Interviewer: The target is the CRISPR-associated endoribonuclease Cas2 from the TACK group, possibly one domain of it: MYTLVIYDIPDDGVRVKVSDLCKRFGLARIQKSAFLGDLSSSVRKELVAALRRVLGERDGNIQVFVICRADLSLRTVIGKPFHEYISEAGDLFV

The starting binder is a 120-residue nanobody: QVQLQESGGGLVQAGGSLRLSCAASGSTSDIILTGWYRQAPGKQRELLASIFALGSTKYADSVKDRFTISRDNAKNTVYLQINSLKPEDTAVYYCNSLKWLSGPDKADYWGQGTQVTVSS

Predicted complex (target, then binder):
């Protein structure tokens, strides 16, 4: 199953921690505040627990979606992807 | 405030096995995950396996059938069992732990590395 994490966090320090956490769990950045990757349900539960601790009582929100491979394969990408996104998400064709 | 020490590397013939250890000391209570990495000369460092706070594990596809990550919480030690070794596995192996800290402080801790050399 693919895991999509999207967030809107005003504090730059908290936002950096969220992005670093997503990278460390093996997700690839697909937008400035969006990460995507193939995680087991157990690893996804670990990620959610860690994200809850990062945000705590601070302003912002984080949303975590589960997307099956079939639905992800129907994705349309419009426009040019970020260079960093292509390099780090080599298995997520653009 | 976390110190990581790798051990268990060495010279081994192809087909052999080693168990690498990553012993953690200091303030270890808030470690979120520990990962094993390797870096061969002239290549980029690659993540091999991770073990998370609640015990879940994740492996790179290239090694998932040959490598096993585990943890002994009583010893504050994370292990990497590396089996069916090939000359291509020759590298320096590093462990890294991500610790949750309040505020902007450093959260990543690296060991010094342990050399694994696989002869053909």
């Amino acid at each position: 199953m693919y895991t999509l994490v999207i967030y809107d966090i005003p504090d730059d320090g908290v936002r950096v921690k969220v992005s670093d956490l997503c990278k460390r769990f093996g997700l690839a950045r697909i937008q400035k505040s969006a990460f995507l990757g193939d995680l087991s349900s157990s690893v996804r539960k670990e990620l959610v627990a860690a994200l809850r601790r990062v945000l705590g009582e601070r302003d912002g929100n984080i949303q975590v979606f589960v997307i099956c491979r079939a639905d992800l394969s129907l994705r349309t990408v419009i426009g040019k992807p970020f260079h960093e996104y292509i390099s780090e998400a080599g298995d997520l064709f653009v | 405030q976390v110190q990581l020490q790798e051990s268990g590397g060495g010279l081994v013939q192809a087909g052999g096995s080693l168990r690498l250890s990553c012993a953690a000391s200091g303030s270890t209570s808030d470690i979120i995950l520990t990962g094993w990495y390797r870096q061969a000369p002239g290549k980029q460092r690659e993540l091999l396996a991770s073990i998370f706070a609640l015990g879940s594990t994740k492996y790179a596809d290239s090694v998932k059938d040959r490598f096993t990550i585990s943890r002994d919480n009583a010893k504050n030690t994370v292990y990497l069992q590396i089996n069916s070794l090939k000359p291509e596995d020759t590298a320096v192996y590093y462990c890294n732990s991500l610790k949750w800290l309040s505020g902007p402080d450093k959260a990543d801790y690296w060991g010094q590395g342990t050399q694994v050399t696989v002869s053909s």

Where do they meet?

Designer: Mostly on the target's helices. The binder's CDR2 loop sits against target F25, S42, V43 and E46, while CDR1 and CDR3 cover a patch where basic K17, R24 and R53 mix with hydrophobic L21, F25 and V54. Numbering is sequential along each chain, with no antibody scheme. All structures and binding effects here are computed, and would need experiments to confirm them.

Interviewer: What does W to D at position 100, in the binder's CDR3, do?

Designer: It scores above the starting design and becomes the baseline. The tryptophan lies against target K17, R53 and V54, whereas the aspartate touches only R53 and forms a salt bridge with it. Binder L101 gains contact with target K17 and L21, while binder D30 loses its bridge to R53 and binder I32 leaves target F25. A small acid probably suits this basic patch and lets the neighbouring leucine settle in.

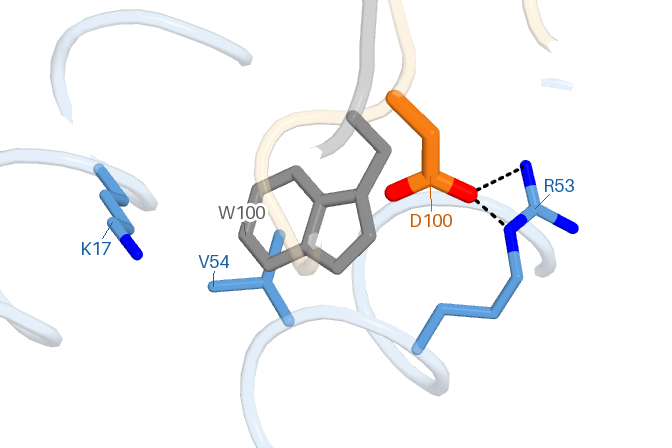
W to D at position 100, with the old side chain gray, the new one orange, and target K17, R53 and V54 blue. Here and below, any dashes link polar atoms that lie close in one sampled model; the text counts only contacts that most of the models share.

Interviewer: And G to L at position 103, further along that loop?

Designer: This variant outperforms the baseline in silico, so the leucine is carried forward. Both residues only graze target K17, leaving the gain unexplained by contacts. Replacing a flexible glycine might steady the loop.

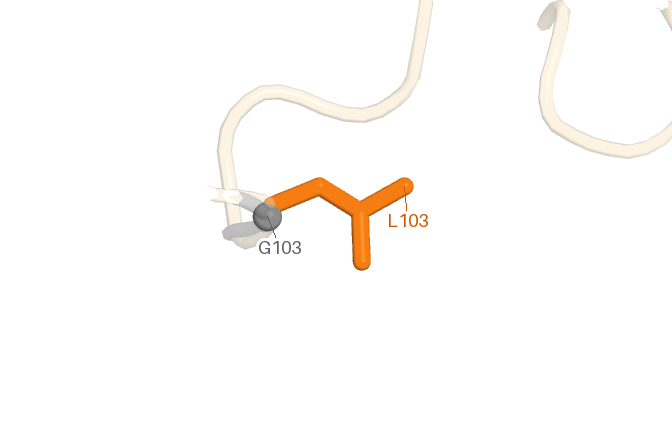
G to L at position 103, with no target residue near enough to draw.

Interviewer: How about A to H at position 53, in CDR2?

Designer: It scores about level with the baseline, and alanine stays. Either residue hydrogen-bonds to target E46 through its backbone, which may be why this change of side chain matters little.

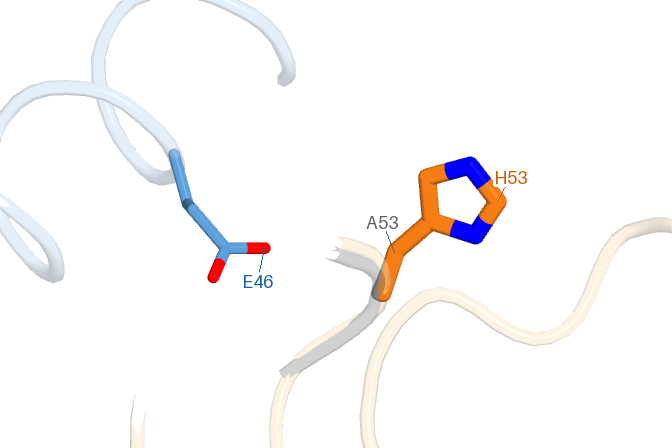
A to H at binder position 53, beside target E46.

Interviewer: What happens with L to N at position 98, in CDR3?

Designer: The variant scores far below the baseline. Leucine rests against target R24. Asparagine still touches it and adds a hydrogen bond, but binder N96 loses its own bond to that arginine. One polar contact thus replaces another, and the likely cost is the nonpolar surface that leucine offers the arginine's long side chain.

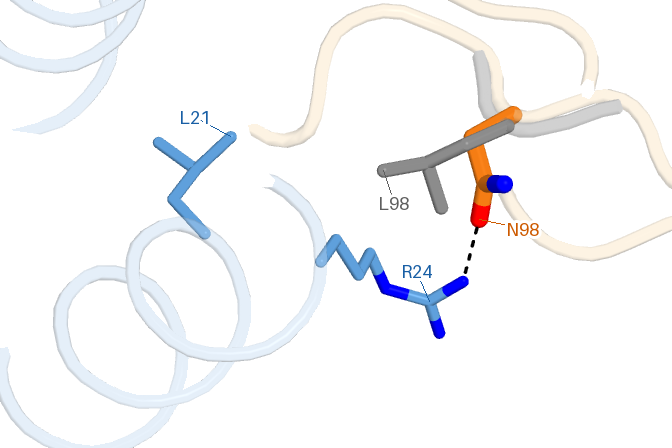
L to N at position 98, with target L21 and R24.

Interviewer: In CDR1, what comes of L to D at position 33?

Designer: It underperforms the baseline in silico. Leucine contacts target R24 and F25, while aspartate keeps R24, forms a salt bridge with it and loses F25. Stripping water from a charged group is costly, and the new bridge may not repay that here.

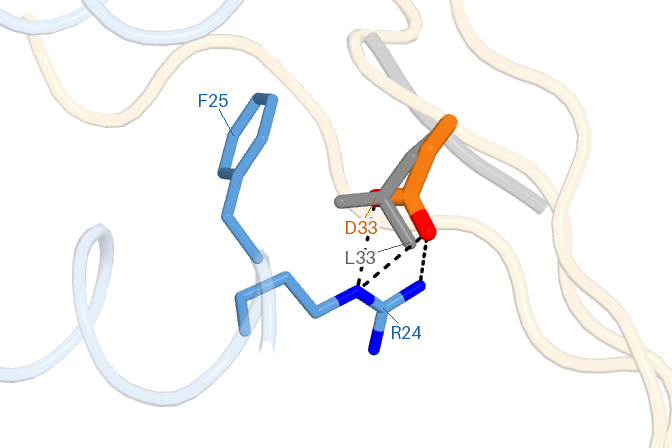
L to D at position 33, with target R24 and F25.

Interviewer: And S to R at position 56, in CDR2?

Designer: That scores far below the baseline. Serine fits against target S42 and V43 and hydrogen-bonds to S42 and E46. With arginine, the prediction cannot place the binder reliably, so there are no new contacts to interpret. The long side chain is plausibly too big for this spot.

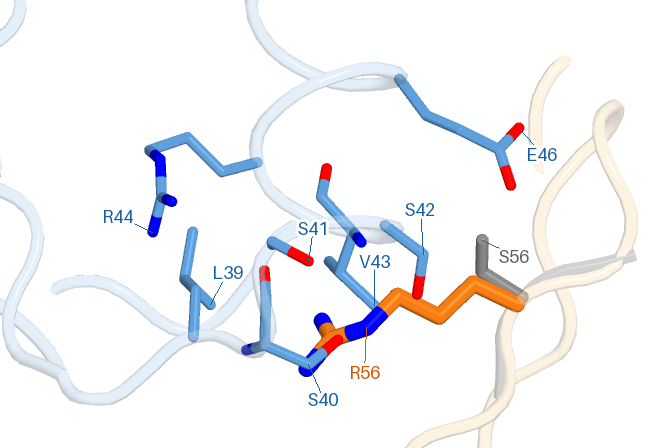
S to R at position 56, laid onto the earlier design's pose, with target residues including S42, V43 and E46.

Interviewer: How does S to D at position 102, in CDR3, fare?

Designer: It scores below the baseline. Serine lies against target R53 and V54, but aspartate finds no lasting partner, and the binder shifts. Binder L33 loses target R24 and F25, and binder K58 loses target L39, although binder I32 gains F25 and CDR2 adds contacts with target E46. A nearby arginine is apparently not enough to make an acid useful.

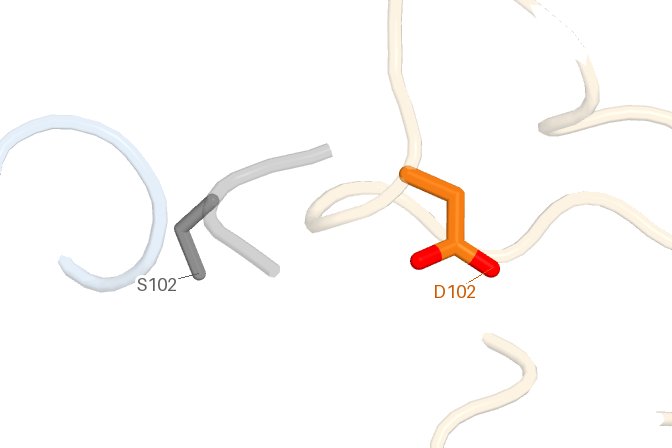
S to D at position 102, with the old binder laid onto the new pose and no target residue near enough to draw.

Interviewer: What about L to M at position 33 together with S to A at position 56?

Designer: The pair outperforms the baseline in silico, and both substitutions are kept. Methionine holds on to target R24 but not F25. Alanine gives up serine's side-chain hydrogen bonds, keeps the backbone bond to target E46, and nestles against E46 as well as S42 and V43. Binder G55 also gains a backbone bond to E46. CDR2 may sit more snugly this way, but neither substitution can be credited alone.

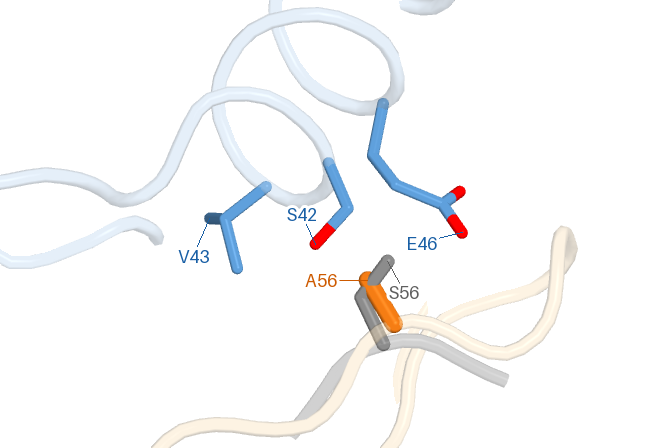
S to A at position 56, with target S42, V43 and E46.

Interviewer: What does N to Q at position 96, in CDR3, do?

Designer: It roughly ties with the baseline, so asparagine remains. Its hydrogen bond to target R24 gives way to a glancing contact from glutamine, and binder L101 trades target K17 for D20. That bond seems dispensable, which suggests its loss is not the main problem with asparagine at position 98.

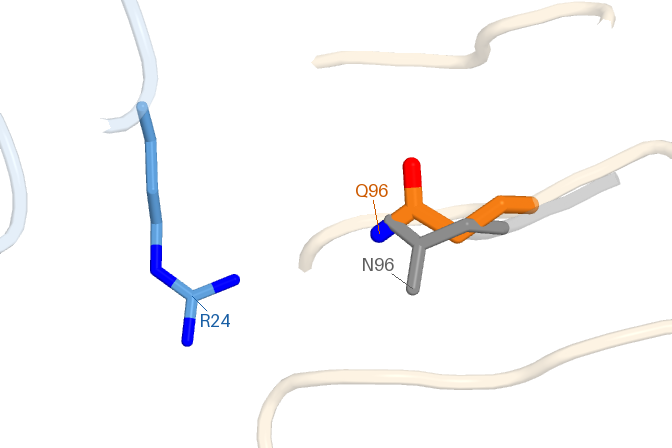
N to Q at position 96, beside target R24.

Interviewer: And K to Y at position 106 with A to T at position 107, both in CDR3?

Designer: Together they score below the baseline. Neither original residue has a stable target contact, nor does the threonine, but tyrosine reaches target K17, L21 and V54. The binder shifts, its L101 loses K17 and L21, and its D100 fits less closely against target R53. Binder D30 and I32 regain their starting contacts with R53 and F25. Tyrosine may simply displace a useful leucine, though the two substitutions' effects cannot be separated.

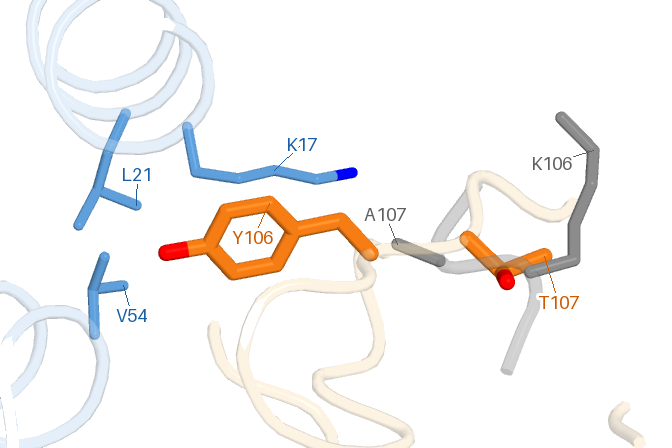
K to Y at position 106 and A to T at position 107, with the old binder laid onto the new pose, near target K17, L21 and V54.

Interviewer: What follows from D to Q at position 100?

Designer: The variant underperforms the baseline in silico. Glutamine still touches target R53 but cannot form aspartate's salt bridge. Binder L101 loses target L21 and binder S102 loses R53, while binder L103 gains target K17. The charge probably helps both to pair with the arginine and to position the loop.

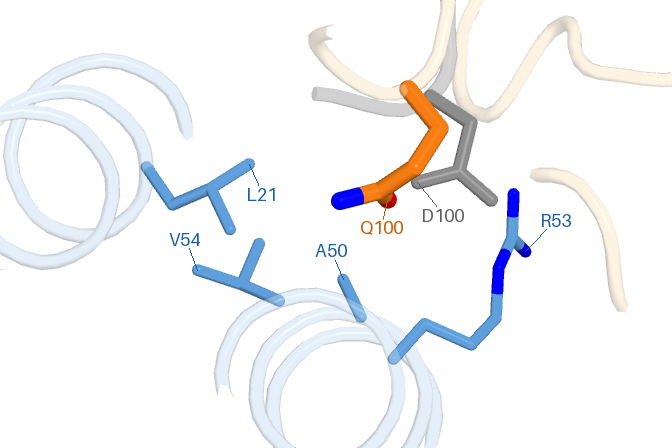
D to Q at position 100, with target L21, A50, R53 and V54.

Interviewer: And D to F at position 100, combined with A to T at position 107?

Designer: This scores far below the baseline. Phenylalanine lies against target R53 and V54 without the salt bridge, and position 107 still makes no lasting contact. Binder D30 picks up a bridge to R53, while binder S102 loses touch with it. The result fits a preference for an acid over an aromatic ring at position 100, though the threonine may contribute.

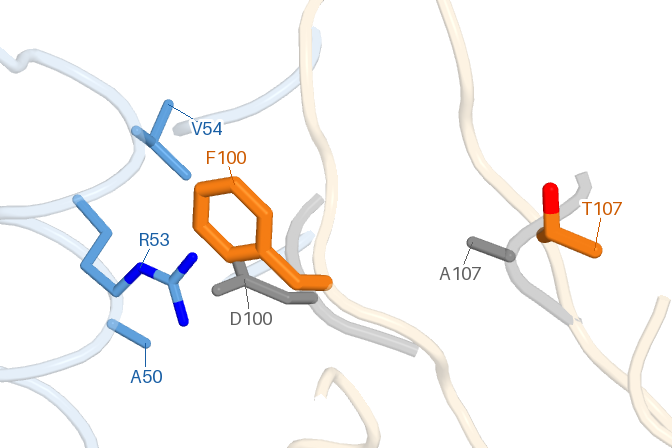
D to F at position 100 and A to T at position 107, with target A50, R53 and V54.

Interviewer: How about L to G at position 98?

Designer: It underperforms the baseline by a wide margin in silico. Glycine hardly reaches target R24, where leucine makes close contact, and binder L101 moves from target K17 to D20. Taken with the asparagine variant, this suggests that position 98 needs hydrophobic bulk.

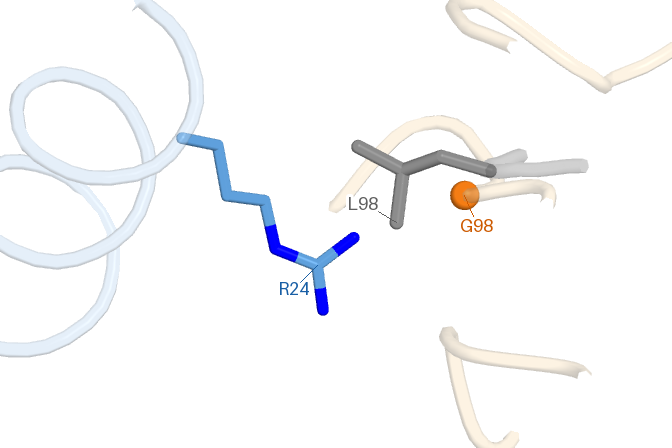
L to G at position 98, beside target R24.

Interviewer: What about A to R at position 53 with D to M at position 100?

Designer: That combination scores below the baseline. The binder's new arginine keeps the backbone bond to target E46 but sits near the target's own R53, a like charge. Methionine touches target A50, R53 and V54 with no salt bridge. The pose changes, and binder L101 and S102 lose their packing, while L103 gains target K17. Repulsion, the missing bridge or both could be responsible.

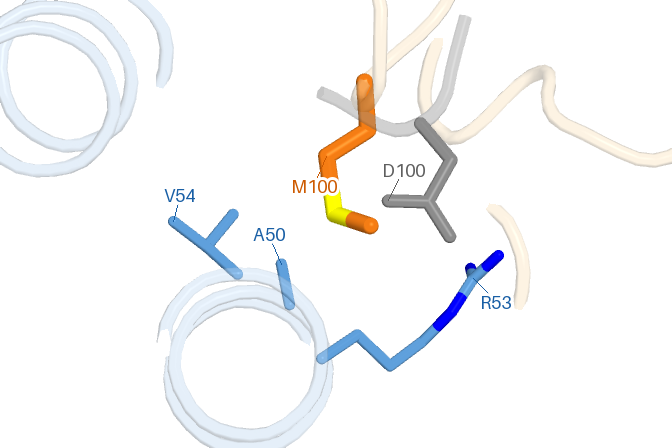
D to M at position 100, with target A50, R53 and V54.

Interviewer: What does M to E at position 33 give?

Designer: A variant that scores below the baseline. Methionine's packing against target R24 is replaced by a salt bridge. Both acids at this position form that bridge and both underperform, so a nonpolar side chain appears to suit it better.

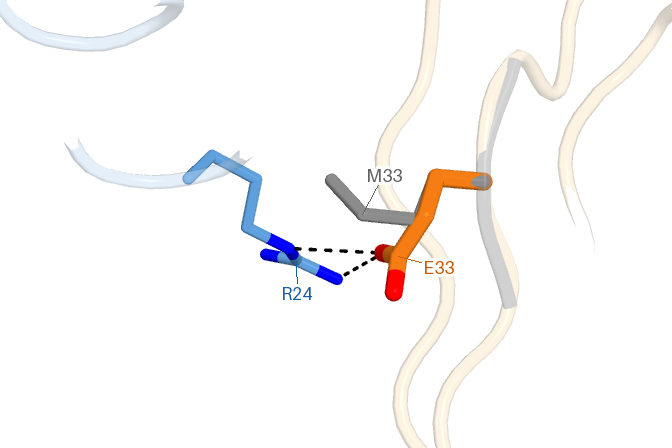
M to E at position 33, beside target R24.

Interviewer: And S to D at position 29, in CDR1?

Designer: It scores on a par with the baseline, and serine stays. Neither residue holds a contact with the target, which probably explains the indifference.

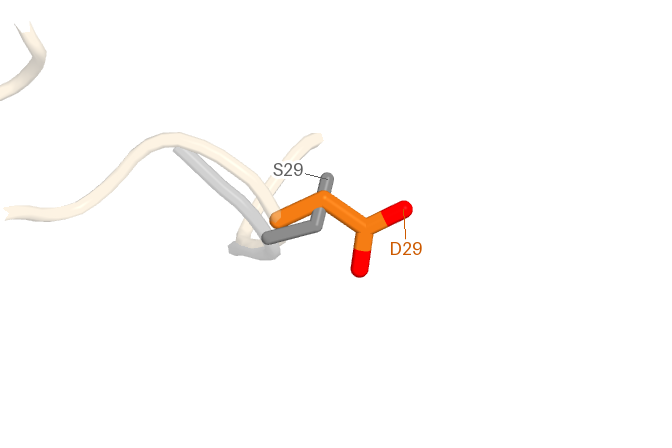
S to D at position 29, with no target residue near enough to draw.

Interviewer: Which design is best overall?

Designer: The one carrying L to M at position 33, S to A at position 56, W to D at position 100 and G to L at position 103. It scores far above the start, and its interface is predicted with confidence. Its sequence is: QVQLQESGGGLVQAGGSLRLSCAASGSTSDIIMTGWYRQAPGKQRELLASIFALGATKYADSVKDRFTISRDNAKNTVYLQINSLKPEDTAVYYCNSLKDLSLPDKADYWGQGTQVTVSS

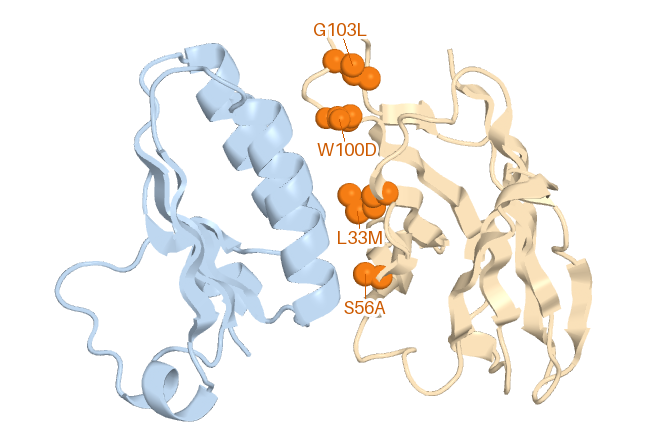
The final complex, with the target pale blue, the binder pale orange and side chains that differ from the start as orange spheres.

Interviewer: So what does this target want from a binder?

Designer: The predictions favor different partners for its two arginines. Target R53 is best met by aspartate at binder position 100, with S102 alongside and L101 covering target K17 and L21. Target R24 already has a salt bridge from binder D108, and favors hydrophobic company from leucine at 98 and methionine or leucine at 33. Leucine also scores above glycine at 103, without a clear contact to explain it.

In CDR2, the modelled interface rests on binder F52 against target F25, V43 and E46, on binder K58 against target L39, and on backbone hydrogen bonds from positions 53 to 56 to E46, with a small residue favored at 56. The predictions argue against arginine at 56, acids at 33 or 102, glycine or asparagine at 98, and giving up the negative charge at 100.